# Replacements in a minibinder against a Strongyloidea SCP domain-containing protein

The starting design is a 70-residue minibinder that lays an opening loop and three helices against its target, an SCP domain-containing protein from Strongyloidea.

Target sequence: MLKMVYDCTIEANALKHANICVYEHSKNEAQPAFGENLYRTTFSGLNKAIAAYQASYLWWRELRDYGVGPSNNFTLALVHRPEKDIAHYAQMAWDTSYKLGCAVVACPNFTYGVCQYGPSGNWIDNLIYTIGNPCSGCPKSYTCNVTEGLCEKK

Starting design: MDREIDDDDLDEEEKEFFRRLAELDEEEALPAFFEYMLENEEDPGDDPRAAAKKIMQILASFFERRKKKQ

Modelled complex:
Amino acid sequence: MLKMVYDCTIEANALKHANICVYEHSKNEAQPAFGENLYRTTFSGLNKAIAAYQASYLWWRELRDYGVGPSNNFTLALVHRPEKDIAHYAQMAWDTSYKLGCAVVACPNFTYGVCQYGPSGNWIDNLIYTIGNPCSGCPKSYTCNVTEGLCEKK
Amino acid sequence: MDREIDDDDLDEEEKEFFRRLAELDEEEALPAFFEYMLENEEDPGDDPRAAAKKIMQILASFFERRKKKQ
């Protein structure tokens, strides 16, 4: 699993966009462009940490809800499935995206969550990440709990 | 093809989970959230555990930074 690095420049760009309080993707003014995931709640006073958790959960849950197929390949066919958007999950899990910056702001009528990723993911006909068996990334001296798919120390 | 993601996408059990999560300290909340995400997985054919750990690293970095600013 690729270690994530929190990036202050990306965070500032995410915050700038979030502060506009308009639920739409940014105009991609950064060079190079960042990947971007958006979340909105109907409660403008929601705890910001909880909003971040909810955003991450719902973006991730696209895998459970819709799936990405056995190849883990981000194909045009996958992207064009009606009402089965998995682009948020794919960006979160994207193997080469290692920089992250996020902002959560209280907008007048909703709480707005914006995360941006560098380098951007979601390239057509690229793998989201390299698939292995459950626990394929287990360190030495760990074993797979096949029921949960977690690595456990021996 | 970005659809709107909002809290109406959460079912009642999920809303209750996040309400309880809001009552926990950060040190307890992040592990509880990670375990909750893993319990909702059903597909052993993918490697969602590796991706879930990446999500954990992202969340931990985000909250660690906020602690330092406060």

The binder's loop runs beside the target strand carrying Tyr39 and Arg40. Binder helices 1 and 2 gather around Tyr53 and Tyr57 on a target helix, while helix 3 stretches from target Trp60 past Met4 and Leu100 to Ala49. All structures and binding effects here come from computation, not measurement.

## Trial 1: F18L

F18L, in helix 1, is predicted to be strongly deleterious. Binder Phe18 rests against target Tyr53, Gln54 and Tyr57, whereas the leucine variant cannot be placed reliably on the target. Leucine is still hydrophobic, so the size and flat shape of the ring probably matter between these tyrosines.

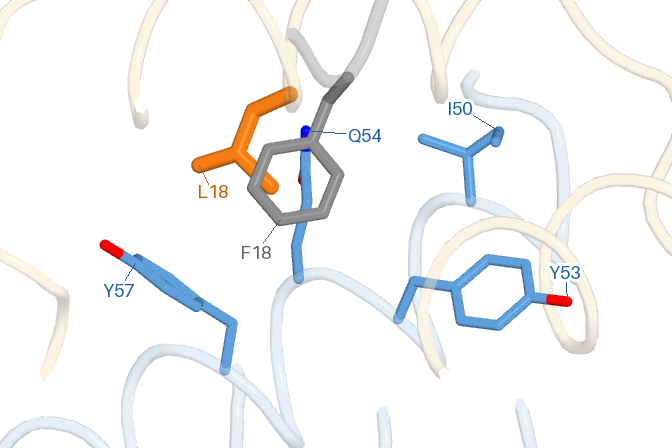
F18L overlaid on the earlier pose, with the old side chain gray, the new one orange, and target Ile50, Tyr53, Gln54 and Tyr57 blue. Each close-up shows one of several predicted models, with close polar atoms joined by dashes; the discussion ignores those that don't recur across predictions.

## Trial 2: F18H+R49N

F18H+R49N brings a large predicted loss. No dependable binding arrangement emerges. Histidine is smaller and more polar than binder Phe18 and may suit the target's tyrosines poorly. Binder Arg49 in helix 3 has no lasting target contact to lose, which points toward position 18, though the pair leaves the cause open.

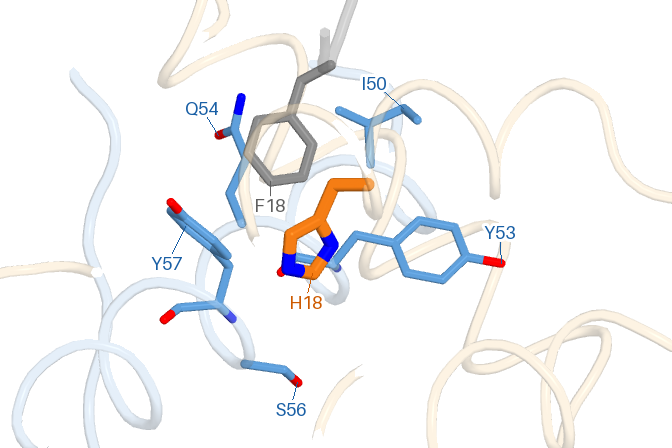
F18H overlaid on the earlier pose, near target Tyr53, Gln54 and Tyr57.

## Trial 3: I5S+L30N

The prediction for I5S+L30N is strongly deleterious. In the binder's loop, Ile5 nestles among target Tyr39, Leu58, Trp59 and His88, while Leu30 in binder helix 2 lies against target Tyr53. With both made polar, the binder's placement becomes uncertain. Lost hydrophobic contact is a plausible cause at either site.

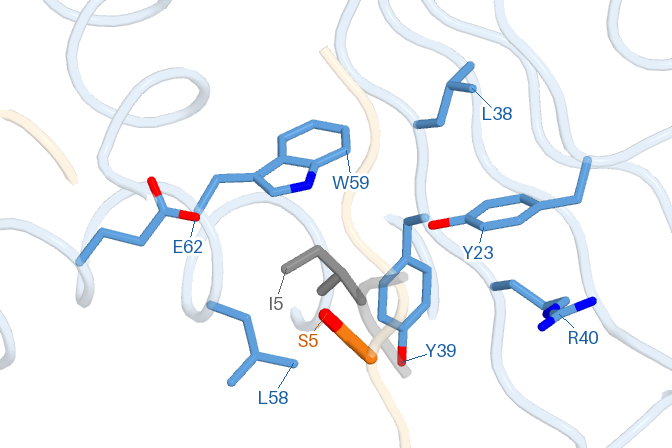
I5S among target Tyr23, Tyr39, Arg40, Leu58 and Trp59.

## Trial 4: L30R+Y36T

L30R+Y36T, both in helix 2, gives a predicted loss. Binder Leu30 contacts target Tyr53 and hydrogen-bonds to it through the backbone, and binder Tyr36 leans on target Tyr57. The charged arginine and short threonine only graze those partners, suggesting that the target's rings need fuller cover.

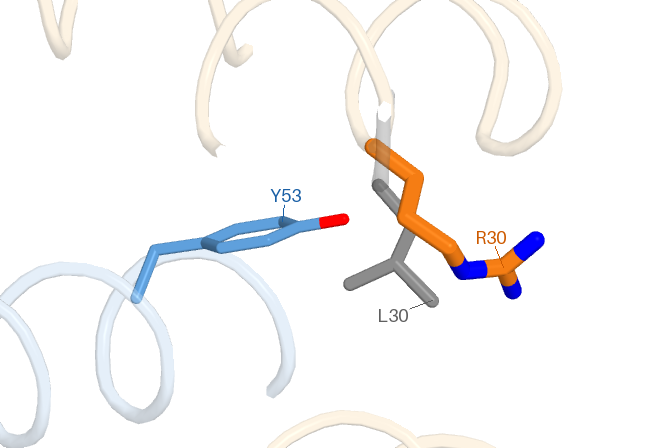
L30R beside target Tyr53.

## Trial 5: D47K

D47K is predicted to be neutral. Early in binder helix 3, Asp47 just brushes target Gly132 and Pro134, while the longer lysine reaches target Tyr129. Tolerance of a charge reversal suggests that charge matters little here. The starting design remains the running best.

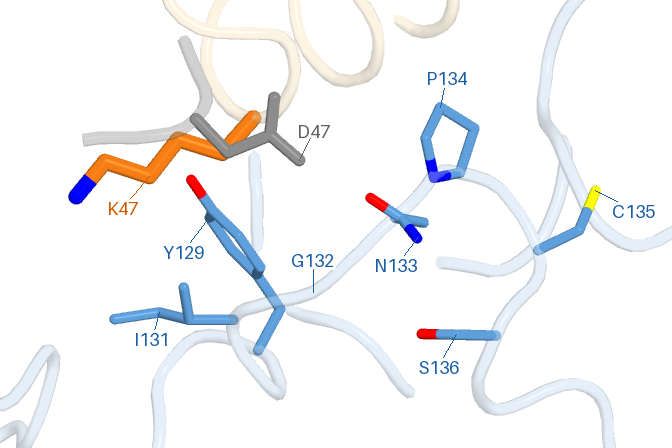
D47K near target Tyr129, Ile131, Gly132 and Pro134.

## Trial 6: D6T

D6T, in the opening loop, is predicted to be beneficial. Binder Asp6 lies against target Arg40, and threonine keeps that contact while adding target Thr42. Binder Asp7 and Asp8 also settle against Thr42, although binder Arg3 lets go of target Asp85. Branched threonine favors extended backbones and may steady the loop beside the target strand. D6T enters the running best.

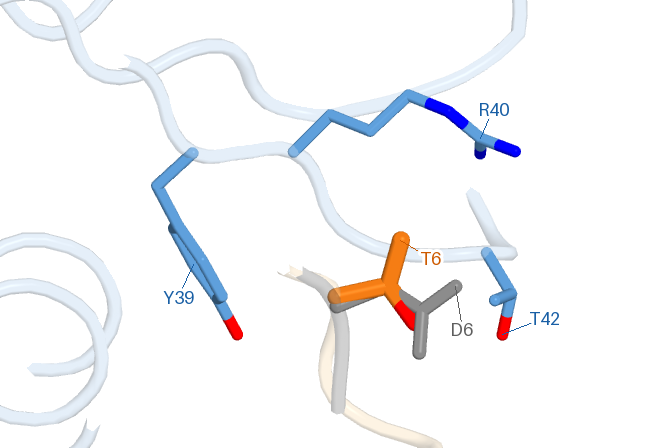
D6T beside target Tyr39, Arg40 and Thr42.

## Trial 7: P48T+K53R

P48T+K53R, both in helix 3, yields a predicted gain. Neither original residue contacts the target consistently, but binder Thr48 now meets target Trp60 and binder Arg53 meets target Glu148, whose charge suits it. Hydrogen bonds also appear from the backbone of binder Met37 to target Trp60, and from binder Asn40 to target Tyr57 and Arg64. The broader interface may explain the gain, though neither replacement can be credited alone. Both are carried forward with D6T.

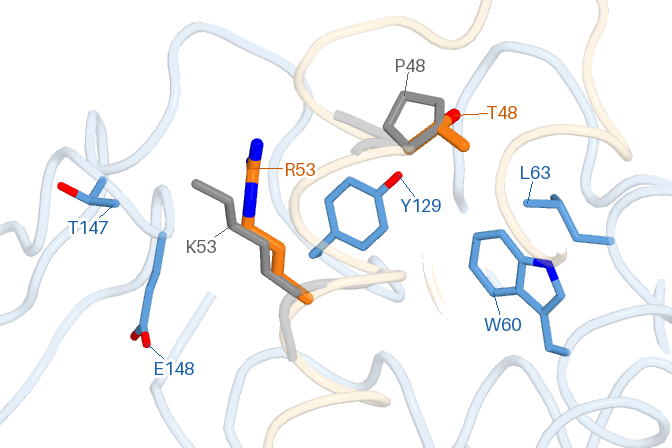
P48T and K53R with target Trp60, Leu63, Tyr129 and Glu148.

## Trial 8: E4H+F63A

A large predicted loss follows E4H+F63A. In the binder's loop, His4 keeps the contact Glu4 makes with target Tyr23 but gives up its salt bridge to target Arg40. In binder helix 3, Phe63 covers target Ala49, Ala52 and Tyr53, while alanine holds none of them. Both the missing charge pair and the missing ring could contribute.

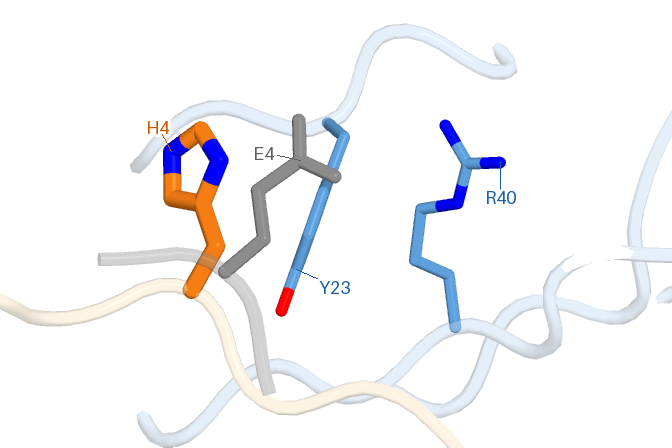
E4H beside target Tyr23 and Arg40.

## Trial 9: D47Q

D47Q comes out neutral in the prediction. In the running best, binder Asp47 now touches target Tyr129 and Ile131 and hydrogen-bonds to the backbone of Gly132. Glutamine keeps these and adds a bond to the backbone of target Thr130. That bond may merely replace one with water, and the replacement is not kept.

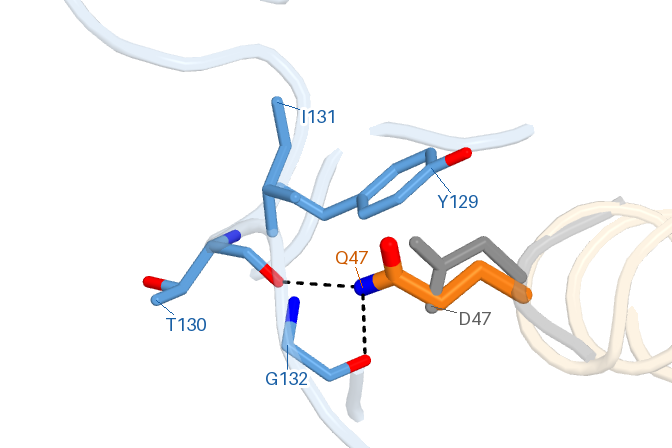
D47Q alongside target Tyr129, Thr130, Ile131 and Gly132.

## Trial 10: I5P

I5P is predicted to be deleterious. Binder Pro5 retains backbone hydrogen bonding with target Tyr23 and Arg40 and touches Tyr39 and Leu58, but lacks the reach of isoleucine to target Trp59 and His88. Next door, binder Glu4 loses its salt bridge. As the serine variant also suggests, this site seems to need a sizeable hydrophobic side chain.

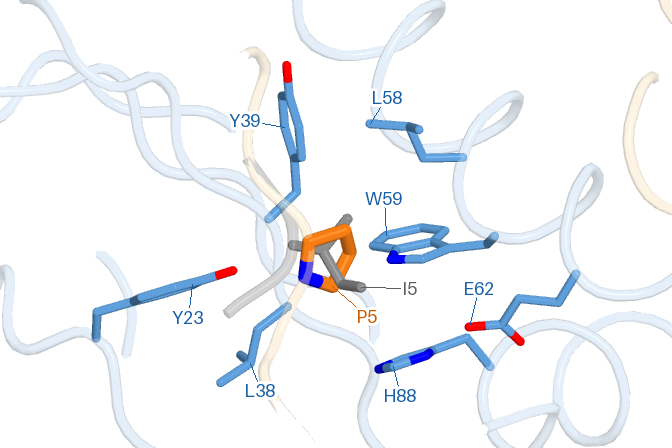
I5P among target Tyr39, Leu58, Trp59 and His88.

## Trial 11: A50G

With A50G, the predicted effect is neutral. Binder Ala50 in helix 3 only skims target Met1 and Glu148 through Leu150, and glycine stays marginally near Met1 and Leu150. Binder Arg53 loses its contact with target Glu148 without evident cost. The methyl group seems to contribute little, and the running best keeps alanine.

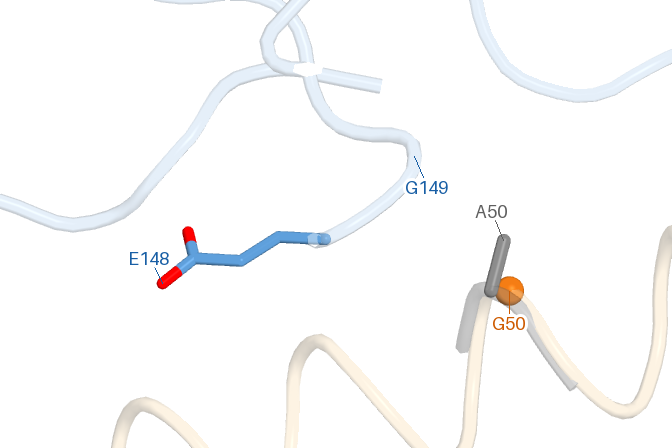
A50G near target Glu148 and Gly149.

## Trial 12: F63A

F63A alone produces a predicted loss. Removing the binder's ring again gives up contact with target Ala49, Ala52 and Tyr53, a largely nonpolar patch that alanine is probably too short to cover. The loss is smaller than for E4H+F63A on the same running best, implying that E4H adds a cost in that pair.

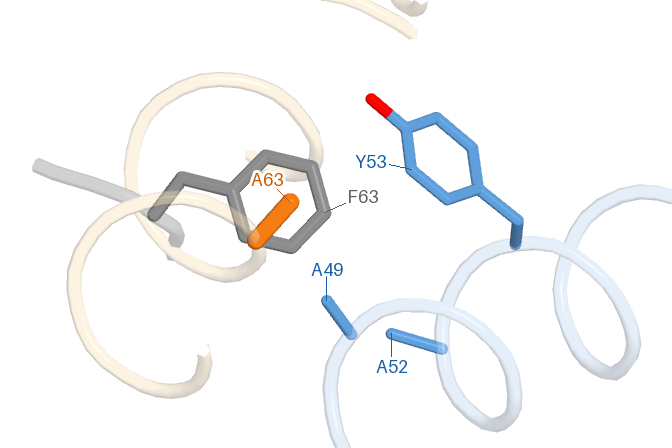
F63A facing target Ala49, Ala52 and Tyr53.

## Trial 13: E41V

E41V is predicted to leave binding about unchanged. In the loop after binder helix 2, Glu41 hardly reaches target Leu63 and Arg64, whereas valine rests against target Trp60. Other binder residues already cover that ring, so more contact may offer little. The replacement is not carried forward.

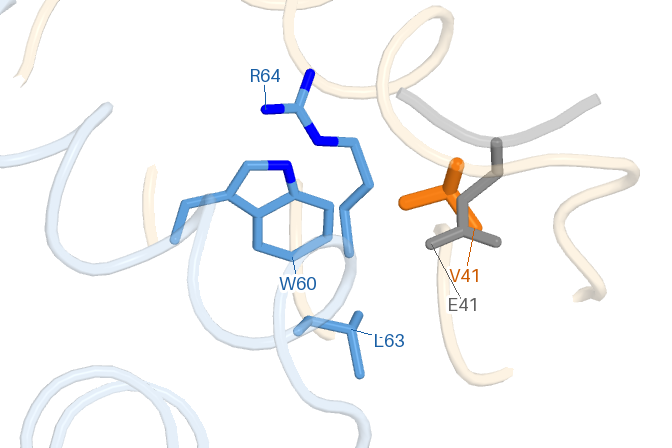
E41V near target Trp60, Leu63 and Arg64.

## Trial 14: F18Y

For F18Y, the predicted loss is large. Binder Tyr18 meets target Tyr53, Gln54 and Tyr57 just as phenylalanine does, so its own contacts do not explain the result. Elsewhere, hydrogen bonds from binder Met37 to target Trp60 and from binder Lys54 to target Leu2 disappear. The added hydroxyl may be hard to bury, and together with the leucine and histidine variants this suggests a site closely fitted to phenylalanine.

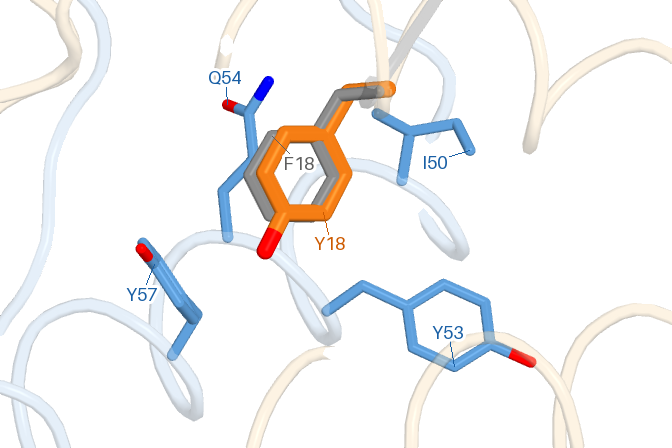
F18Y among target Ile50, Tyr53, Gln54 and Tyr57.

## Trial 15: K54E

K54E, in helix 3, is predicted to be deleterious. Binder Lys54 lies along target Met1 and Met4 and hydrogen-bonds to the backbone of target Leu2, Trp94 and Ser97. Glutamate keeps only the Met4 contact. The likely reason is that lysine donates hydrogen bonds to backbone carbonyls, which a carboxylate cannot do.

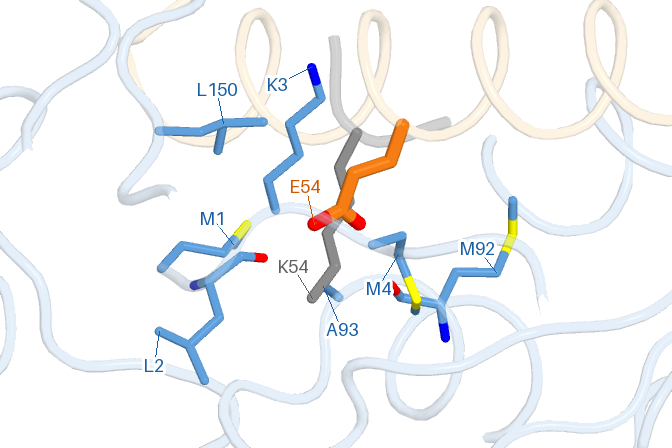
K54E near target Met1, Leu2, Met4 and Ala93.

## Trial 16: I58P

I58P brings a predicted gain. Binder Pro58 touches target Met4 and Leu100, as isoleucine does. Elsewhere, binder Leu30 regains its backbone hydrogen bond to target Tyr53, binder Ala50 meets target Gly149, and binder Arg53 bonds to the backbone of target Glu148, while some contacts lapse, including binder Gln57 with target Lys3. Proline usually disrupts a helix. Here it might bend helix 3 into a better fit, but the local contacts give no clear explanation. The replacement is kept.

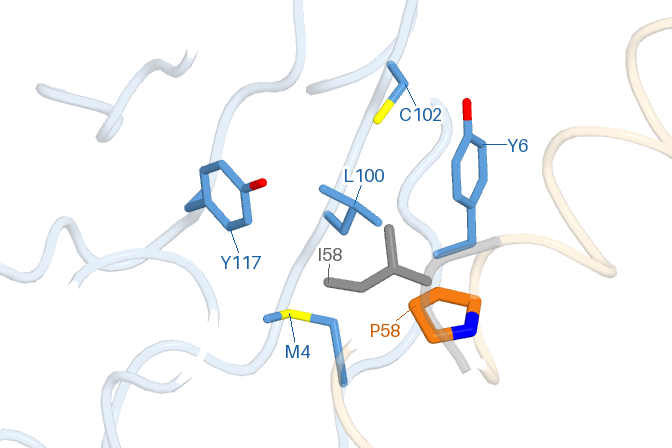
I58P near target Met4, Tyr6, Leu100 and Cys102.

## Final design: D6T+P48T+K53R+I58P

The overall best design carries D6T+P48T+K53R+I58P. It shows a large predicted gain over the start, and its interface is modelled with confidence.

Final sequence: MDREITDDDLDEEEKEFFRRLAELDEEEALPAFFEYMLENEEDPGDDTRAAARKIMQPLASFFERRKKKQ

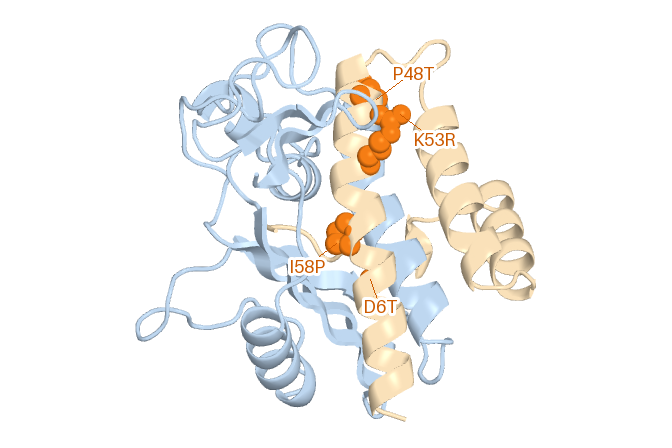
The final complex, with the target pale blue, the binder pale orange, and the side chains of D6T+P48T+K53R+I58P as orange spheres.

## What this target wants from a binder

The predictions favor close hydrophobic cover of the target helix bearing Tyr53 and Tyr57. Binder position 18 prefers phenylalanine, with even leucine or tyrosine costly, and position 63 does better with its ring than with alanine. Binder Leu30 and Tyr36 appear to help, although neither is changed alone.

In the binder's loop, the predictions favor isoleucine at 5, threonine at 6 and probably glutamate at 4 to pair with target Arg40. In binder helix 3, they favor lysine at 54 to bond with the target backbone, threonine at 48 together with arginine at 53, and proline at 58, which may be specific to this design.

Binder positions 41, 47 and 50 tolerate the replacements tried without predicted benefit. The changes to avoid are shrinking the hydrophobic anchors at binder positions 5, 18 and 63, adding polarity at 18, and reversing the charge at 54.